# Substitutions in a nanobody designed against an Aeromicrobium DivIVA domain-containing protein

The target was a DivIVA domain-containing protein from Aeromicrobium, and the sequence used may represent only one domain. Its site combined helices and loops.

Target sequence: MTAPRFPLVRFREGYDAGEVDAFLADVEPRVTGRADGSVAALIREARFTPVRLRQGYDMGAVDAHLDALHARAERGSPRA

Starting nanobody (VHH, 126 residues): QVQLVESGGGLVQAGGSLRLSCAASGNIFSRGIVGWYRQTPGSQRELVATIDLTGPGYAGNTNYVDSVKGRFTISGDNAKNTVYLQMSSLKPEDTAVYYCNLLKRGYSPSSSYDYWGQGTQVTVSS

Folding the sequences together gives this model.
């Protein structure tokens, strides 16, 4: 059993962890380092069910991860 | 956690130019609307310009208050994760503290976040 990818929260809103994990499993392999507008659009339009009565992922952590992933998909990886 | 940092303010003679910058940690400007606001003592903060970055590539629609149209230009630099306000033909009436604002959509159906910088002073001498 693998550890959760993001901090878990309860008694405040978080994202449904299953939805986040499933989305990232689909999308992360498609972020290859080359600009890809269709992958960038998938990330830009992603939506996850908020949860409170059960554990969910910390929204700030997920948002930061998706924003970085979106930038990589849209612009490609910057070279040093 | 998220910080917007304005820079580029200062003292300039009427007719002069300044470029304000709004930088952020991380890639937070994607999926957001960025605005520049200004405030003089004793007044409410007023909108100056917006750029809608909710679409691809920072090529969003811009809007300006009438008093700055033709003189100010808001733009984004995707590579630097920075939004600018180019101010030209400055007037003493433009003297104010200028604030950067980001209204960013979250990843739930209706969530949004509202971020403000600490401001940068612009002073236009006659």
């Amino acid at each position: 059993m693998t550890a959760p990818r993001f901090p878990l929260v309860r008694f405040r809103e978080g994202y449904d962890a299953g939805e986040v994990d499933a989305f990232l499993a689909d999308v992360e392999p498609r972020v290859t380092g080359r600009a890809d507008g269709s992958v960038a659009a998938l990330i830009r339009e992603a939506r996850f069910t908020p949860v409170r009565l059960r554990q969910g992922y910390d929204m700030g952590a997920v948002d930061a991860h998706l924003d970085a992933l979106h930038a990589r998909a849209e612009r490609g990886s910057p070279r040093a | 956690q998220v910080q917007l940092v304005e820079s580029g303010g200062g003292l300039v003679q009427a007719g002069g130019s300044l470029r304000l910058s709004c930088a952020a940690s991380g890639n937070i400007f994607s999926r957001g609307i960025v605005g520049w606001y200004r405030q003089t003592p004793g007044s409410q903060r007023e909108l100056v310009a917006t750029i809608d970055l909710t679409g691809p590539g920072y090529a969003g629609n811009t809007n300006y208050v009438d008093s700055v149209k033709g003189r100010f230009t808001i733009s984004g630099d995707n590579a630097k994760n920075t939004v600018y306000l180019q101010m030209s033909s400055l007037k003493p009436e433009d003297t104010a503290v200028y604030y950067c604002n980001l209204l960013k959509r979250g990843y739930s159906p209706s969530s949004s976040y509202d971020y403000w910088g600490q401001g940068t002073q612009v002073t236009v001498s006659s």

The site included aromatic and nonpolar residues (Y15, A46, F48, P50, L66), acidic residues (D63, D67) and arginines (R44, R47, R75). Both chains are numbered sequentially, without an antibody numbering scheme.

All structures and changes in binding described here were computed, not observed experimentally. Each mutant was compared with the reference, the best design up to that point. Substitutions always refer to the binder.

## 1. R31K, G57H

R31K in CDR1 with G57H in CDR2 lowered predicted affinity. R31 had packed against target R44 and hydrogen-bonded to its backbone, while the G57 backbone had bonded to target E74. Lysine keeps the charge but lacks arginine's flat guanidinium group. The mutant had no reliable pose, and the starting design remained the reference.

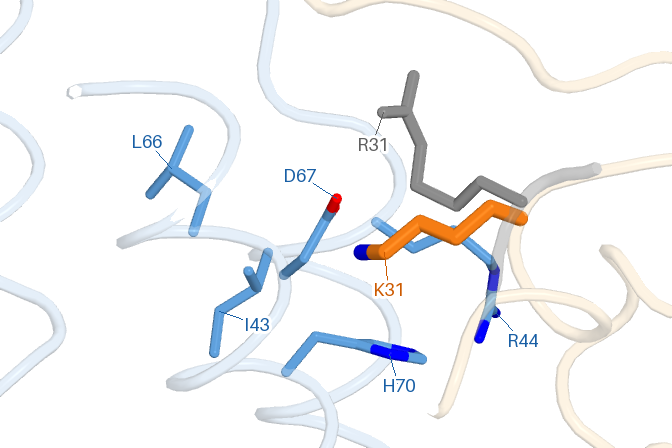
R31K near target R44, D67 and H70, with the old side chain gray, the new one orange and target residues blue. Here and below, any dashes link polar atoms that lie close in one sampled model; a bond that most other predictions lack is treated as absent in the text.

## 2. N27G, Y58V, Y107D

With N27G (CDR1), Y58V (CDR2) and Y107D (CDR3), the mutant was less likely to bind, by the model. N27 had hydrogen-bonded to target R75, whereas Y58 had no stable contact. Y107 had rested against target Y15, A46, F48, D63 and L66, a partly nonpolar, partly acidic pocket that probably suited aspartate poorly. No dependable pose emerged.

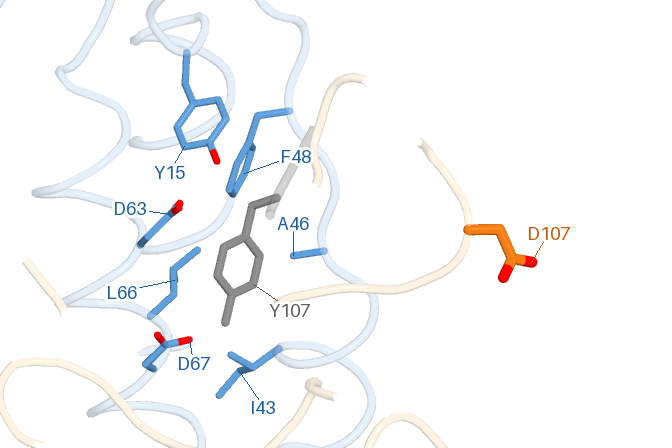
Y107D beside target Y15, F48, D63 and L66, with the mutant superposed on the reference pose.

## 3. G55Y, Y107R

The modelled interface deteriorated sharply with G55Y and Y107R. G55, in CDR2, had only grazed target R44. Arginine at binder position 107 might have complemented the nearby acids but probably could not reproduce the ring's packing. The pose was too uncertain to test that idea.

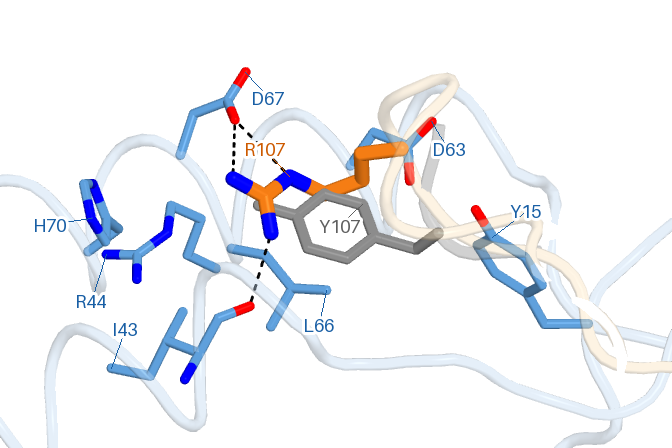
Y107R near target Y15, D63, L66 and D67.

## 4. N27T, Y107F

N27T with Y107F was expected to enhance affinity, and this mutant became the reference. F107 kept the pocket packing and the backbone hydrogen bonds to target Y15 and F48, losing the tyrosine's bond to target D67. T27 gave up the contacts with target A71 and R75 and only brushed D67, against which binder I28 now packed. The hydroxyl thus appeared dispensable, although neither substitution could be credited alone.

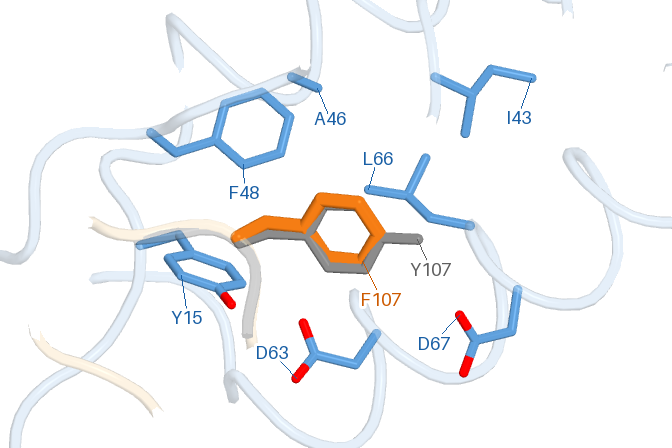
Y107F among target Y15, A46, F48, D63, L66 and D67.

## 5. T27N, S30Y, P56R

T27N, S30Y and P56R together raised predicted affinity and were carried forward. The restored N27 hydrogen-bonded to target H70, R75 and the D67 backbone, and packed against A71. In CDR1, S30 had scarcely reached the target, but the larger Y30 lay against target R44, D67 and H70 and hydrogen-bonded to D67. R56, like the proline before it, packed against target R44, despite their shared charge.

Binder S108 also gained packing against target P50. These gains apparently outweighed the loss of the binder's I28 packing, G57 hydrogen bond and K104 salt bridge.

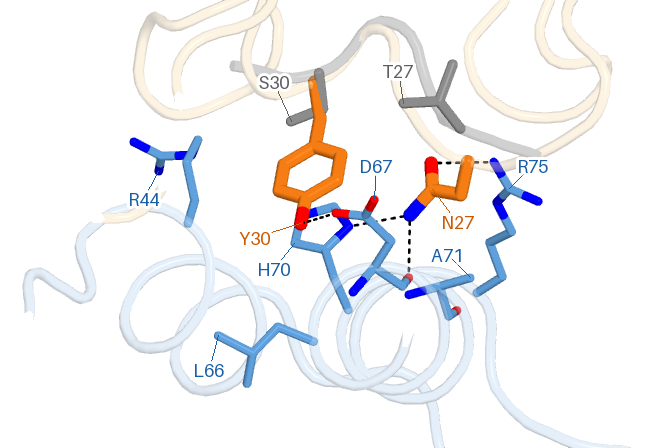
S30Y and T27N near target R44, D67, H70 and R75, with the previous binder superposed on the new pose.

## 6. F107Q, S108M

The F107Q, S108M mutant was expected to be a much weaker binder. Glutamine replaced the pocket ring with a flexible polar chain, and methionine added bulk where S108 had fitted against target Y15 and P50. Either could have disturbed CDR3, and the model found no convincing placement.

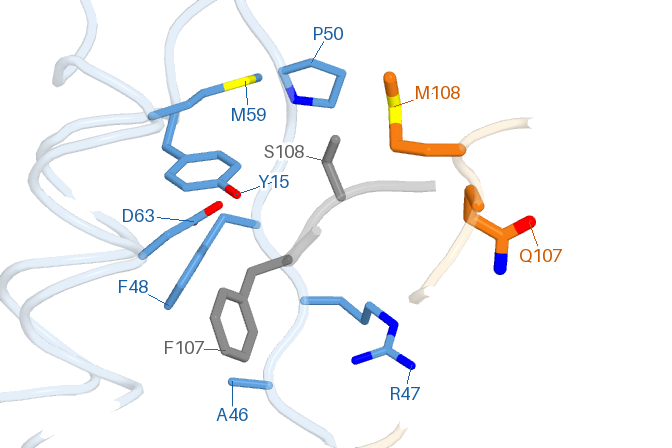
F107Q and S108M near target Y15, F48 and P50, overlaid on the reference pose.

## 7. R31H, S110M

Predicted affinity was much lower with R31H and S110M, and the pose was unresolved. In this reference, R31 had formed salt bridges with target D63 and D67, which a shorter, mostly neutral histidine would be unlikely to sustain. S110, in CDR3, had no persistent contact to lose.

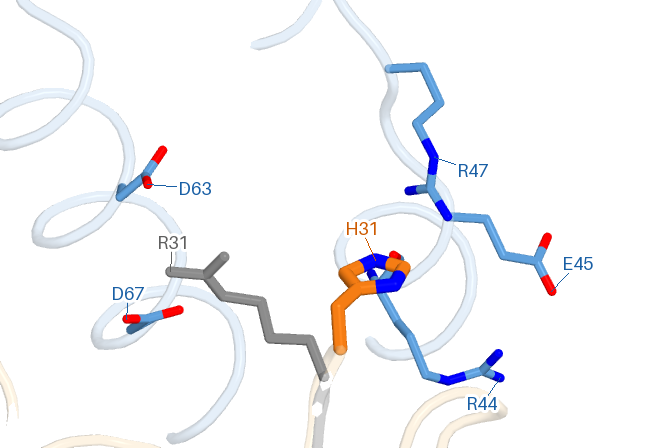
R31H near target R44, D63 and D67, overlaid on the reference pose.

## 8. Y30D, G57F, R105Y

Combining Y30D, G57F and R105Y made binding far less likely, by the model. Aspartate removed the Y30 ring and probably put a negative charge near target D67. G57 no longer had a stable contact, and R105, in CDR3, had lain near the like-charged target R47. Any relief of that repulsion could not be assessed without a reliable pose.

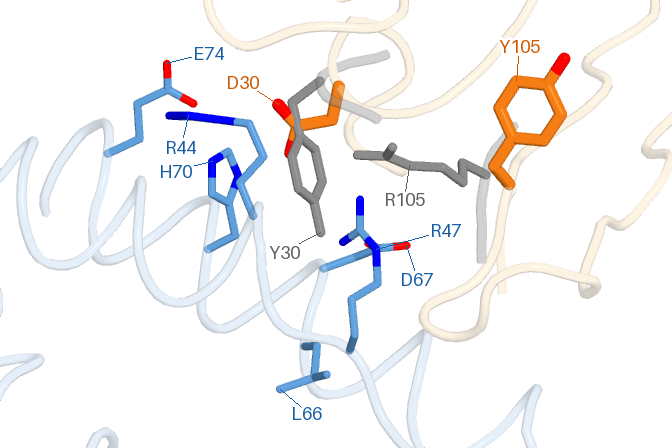
Y30D and R105Y with target R44, R47, D67 and H70.

## 9. Y30I, I33K, S108A

Y30I, I33K and S108A were expected to reduce affinity greatly. Isoleucine could not supply the hydrogen bond from Y30 to target D67, and lysine introduced charge at a CDR1 position with no regular target contact. Alanine kept position 108 small. The binder was not placed with confidence, leaving their separate effects unknown.

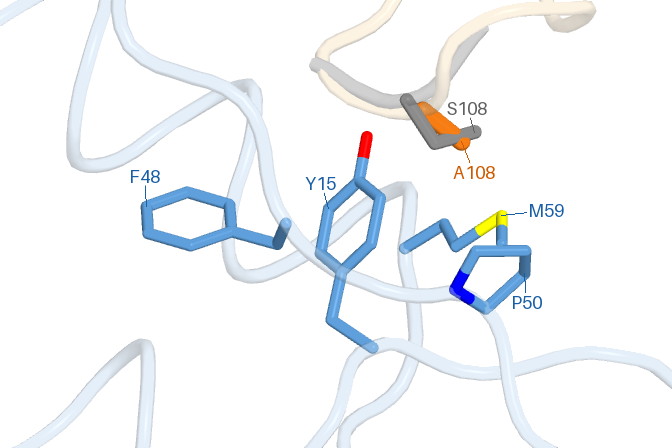
S108A beside target Y15, F48 and P50.

## 10. R31N, R105F, S111R

With R31N, R105F and S111R, the modelled interface deteriorated markedly. N31 lost the salt bridges to target D63 and D67, while F105 removed the like-charge pairing with target R47 but made no lasting contact. In CDR3, the previously unengaged position 111 now packed against target M59 and formed a salt bridge with D63. Binder K104 and Y113 also regained bonds to the target's acids, so these new contacts evidently did not compensate for what was lost.

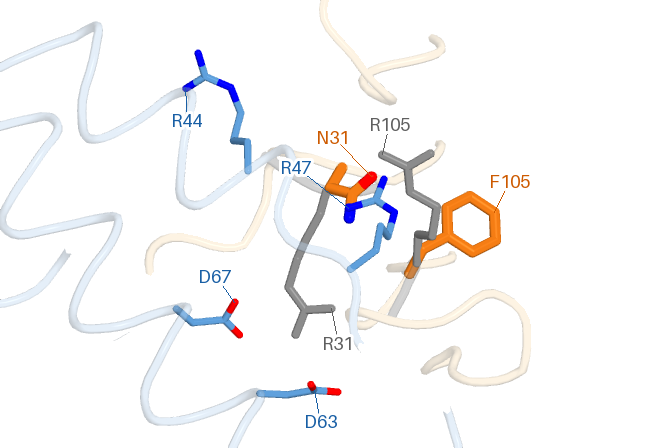
R31N and R105F with target R44, R47, D63 and D67.

## 11. Y30E, G57D, F107Y

Y30E, G57D and F107Y gave a much lower predicted affinity and no trustworthy pose. Tyrosine had occupied the pocket in the starting design, so suspicion fell more on the added acids. In particular, E30 replaced a ring bonded to target D67 with a group likely to repel it.

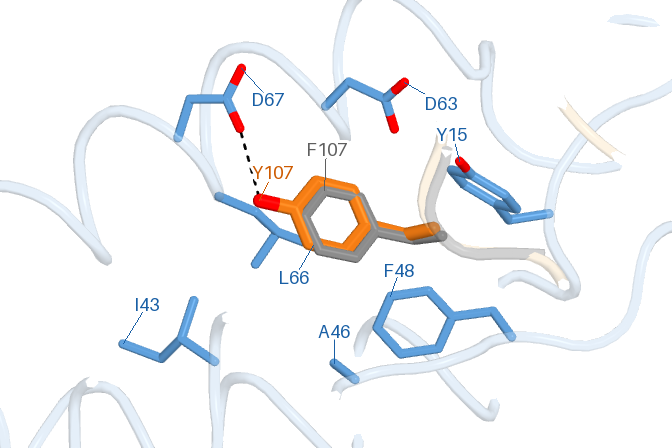
F107Y among target Y15, F48, D63, L66 and D67.

## 12. G57F, F107L

The mutant carrying G57F and F107L was far less likely to bind, by the model, and its placement was uncertain. Leucine preserved nonpolar character but lacked the flat face that had met target Y15 and F48, suggesting that shape mattered. Replacing the flexible G57 could also have strained CDR2.

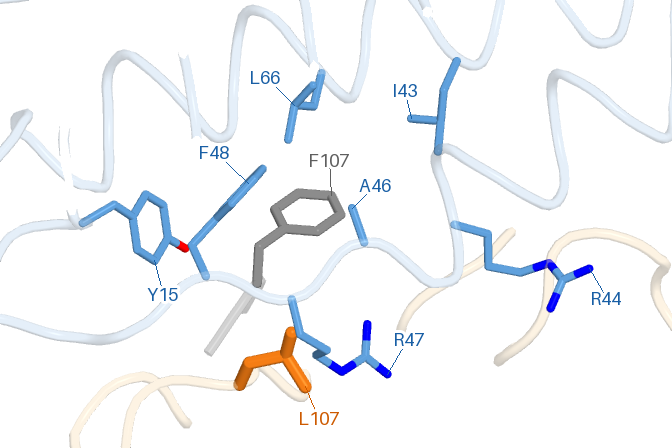
F107L near target Y15, A46, F48 and L66, overlaid on the reference pose.

## 13. Y30I, R105L, S108A

Y30I, R105L and S108A were expected to make a much weaker binder. I30 retained packing only against target H70, while A108 preserved the contacts with target Y15 and P50. L105 no longer placed a charge beside target R47, but binder R31 now did, and it lost its salt bridge to target D67. Although binder K104 regained that bridge and R31 bonded to the target R44 backbone, the lost tyrosine contacts plausibly mattered more.

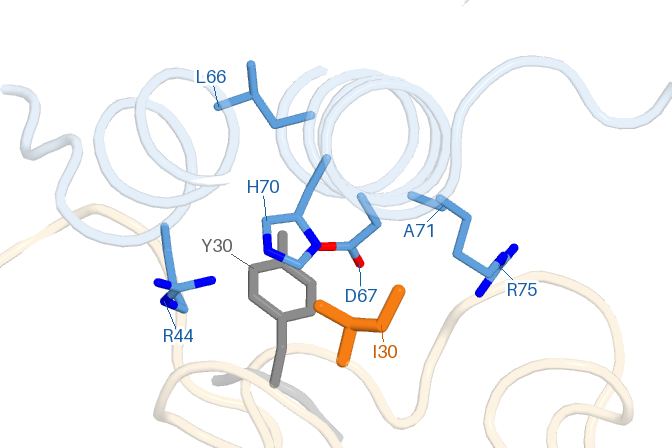
Y30I near target R44, D67 and H70.

## 14. F107E, S108N

The modelled interface deteriorated severely with F107E and S108N, leaving no credible pose. Glutamate brought negative charge to a position that had packed against target F48, L66 and the acidic D63. Asparagine may also have crowded target Y15 and P50.

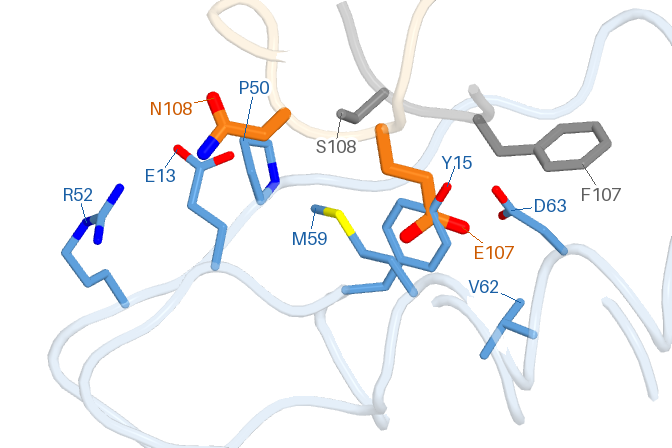
F107E and S108N near target Y15, P50 and D63, overlaid on the reference pose.

## 15. Y30H, S110Y, S111E

Predicted affinity fell steeply with Y30H, S110Y and S111E. Histidine kept a ring but may have lacked tyrosine's reach across target R44, D67 and H70. Neither serine had made a consistent contact, and the uncertain pose prevented a firmer explanation.

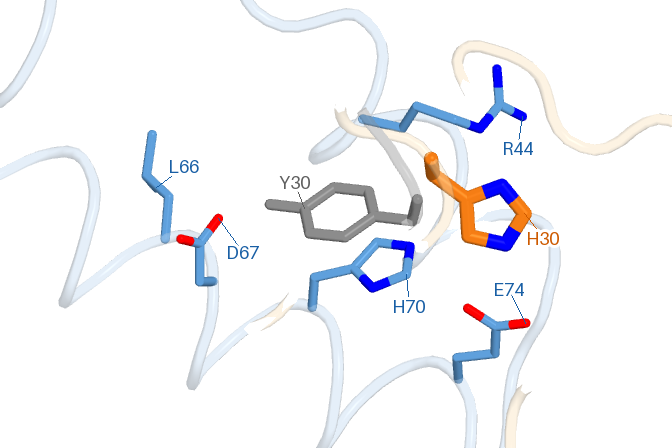
Y30H near target R44, D67 and H70, overlaid on the reference pose.

## 16. S110M, Y113S

S110M with Y113S was expected to reduce affinity substantially, and no reliable pose was found. S110 had been unengaged, and Y113 had only skimmed target M59 and D63. These contacts did not explain the result, though the shape of CDR3 may have changed.

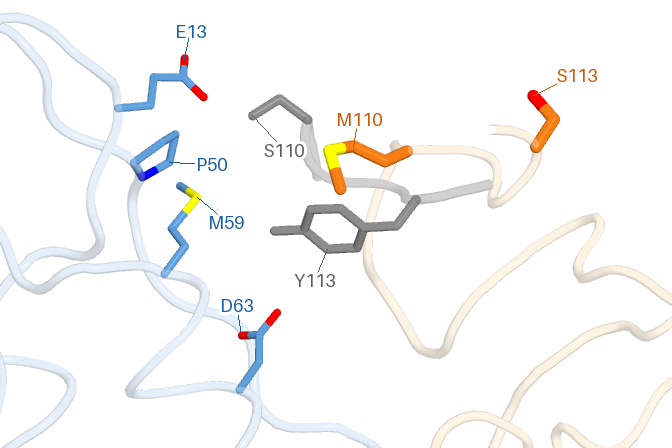
S110M and Y113S with target E13, P50, M59 and D63, overlaid on the reference pose.

## 17. T54S, K104R, D114E

The modelled interface improved with T54S (CDR2), K104R and D114E (both CDR3), and this mutant became the reference. R104 formed a salt bridge with target D67, where K104 had held no stable contact. Position 54 still only grazed target R44, and position 114 remained unengaged. Arginine's reach and broad charged group offered the likeliest explanation, though K104R was not tested alone.

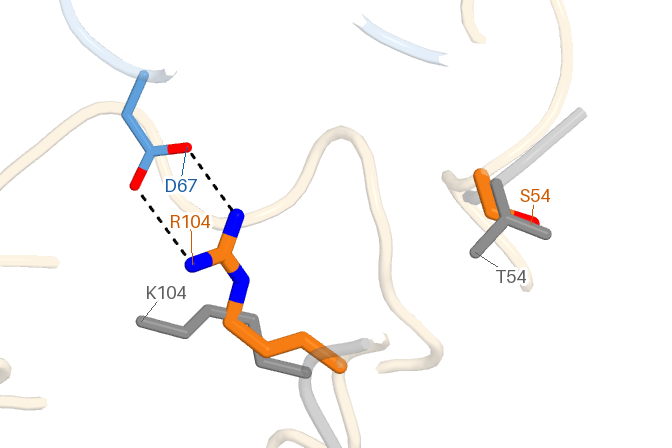
T54S and K104R shown with target D67.

## 18. N27Y, R56Y, R104H

N27Y, R56Y and R104H made binding much less likely, by the model. Y27 packed against target D67 but lost the asparagine's hydrogen bonds, and Y56 scarcely reached target R44. H104 exchanged the salt bridge with D67 for a hydrogen bond. Binder framework residue N81 also lost its bond to target R75, suggesting a broad loosening of the polar contacts.

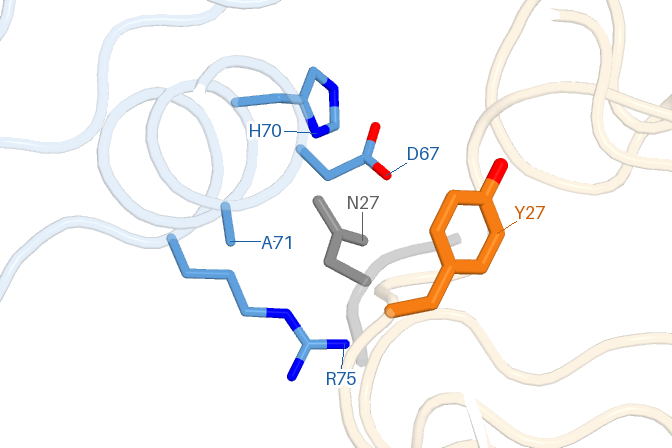
N27Y near target D67, H70, A71 and R75.

## 19. N27Y, Y30I, G57Q

The N27Y, Y30I, G57Q mutant was expected to be a far weaker binder and could not be placed reliably. It replaced both the N27 amide and the Y30 ring, probably disrupting CDR1's hold on target D67 and H70. G57 had made only marginal contact with target R44.

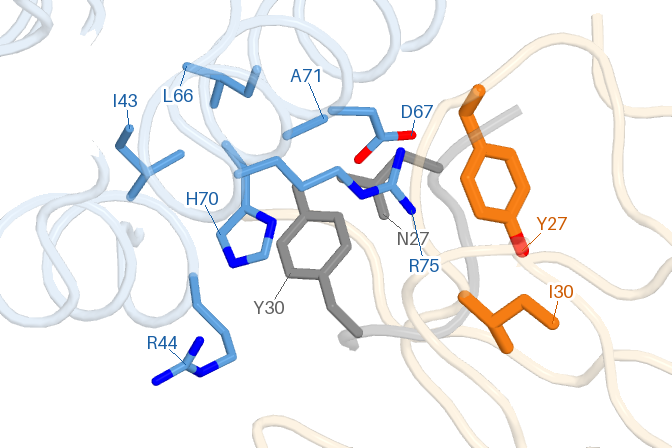
N27Y and Y30I near target R44, D67, H70 and R75.

## Final design and preferences of the site

Mutant 17 was the best design overall. It differed from the start by S30Y, T54S, P56R, K104R, Y107F and D114E. Its predicted affinity was much higher than the starting design's, although its interface was modelled with only moderate confidence.

Final sequence: QVQLVESGGGLVQAGGSLRLSCAASGNIFYRGIVGWYRQTPGSQRELVATIDLSGRGYAGNTNYVDSVKGRFTISGDNAKNTVYLQMSSLKPEDTAVYYCNLLRRGFSPSSSYEYWGQGTQVTVSS

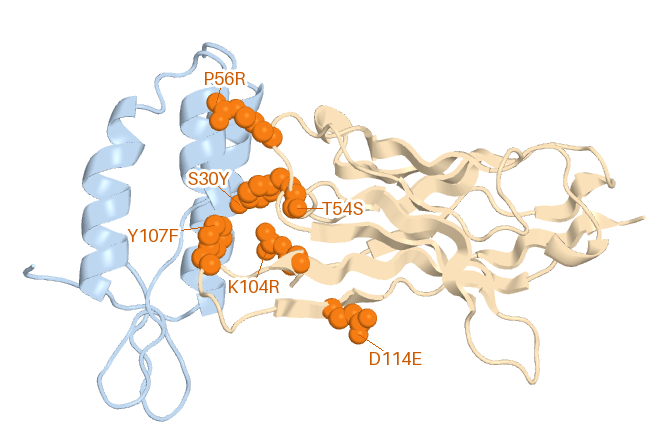
The final complex, with the target pale blue, the binder pale orange and side chains differing from the start as orange spheres.

The predictions favored an aromatic ring at binder position 107, phenylalanine in the best design, packed against target Y15, A46, F48, D63 and L66 and held by backbone hydrogen bonds. Beside it, a small residue at 108 fitted against target Y15 and P50. Around target D67, they favored asparagine at 27 for hydrogen bonding, tyrosine at 30 for packing and a hydrogen bond, and arginine at 104 for a salt bridge. Binder R31 and R56 packed against target R44, while framework N78 and N81 bonded to target R75.

The predictions disfavored mutants with charged or other nonaromatic residues at 107, acids or smaller side chains in place of Y30, or replacements of R31 or G57. Removing the like-charge pairing of binder R105 with target R47 never rescued a mutant. Because every mutant combined substitutions, these preferences remained inferences about individual positions.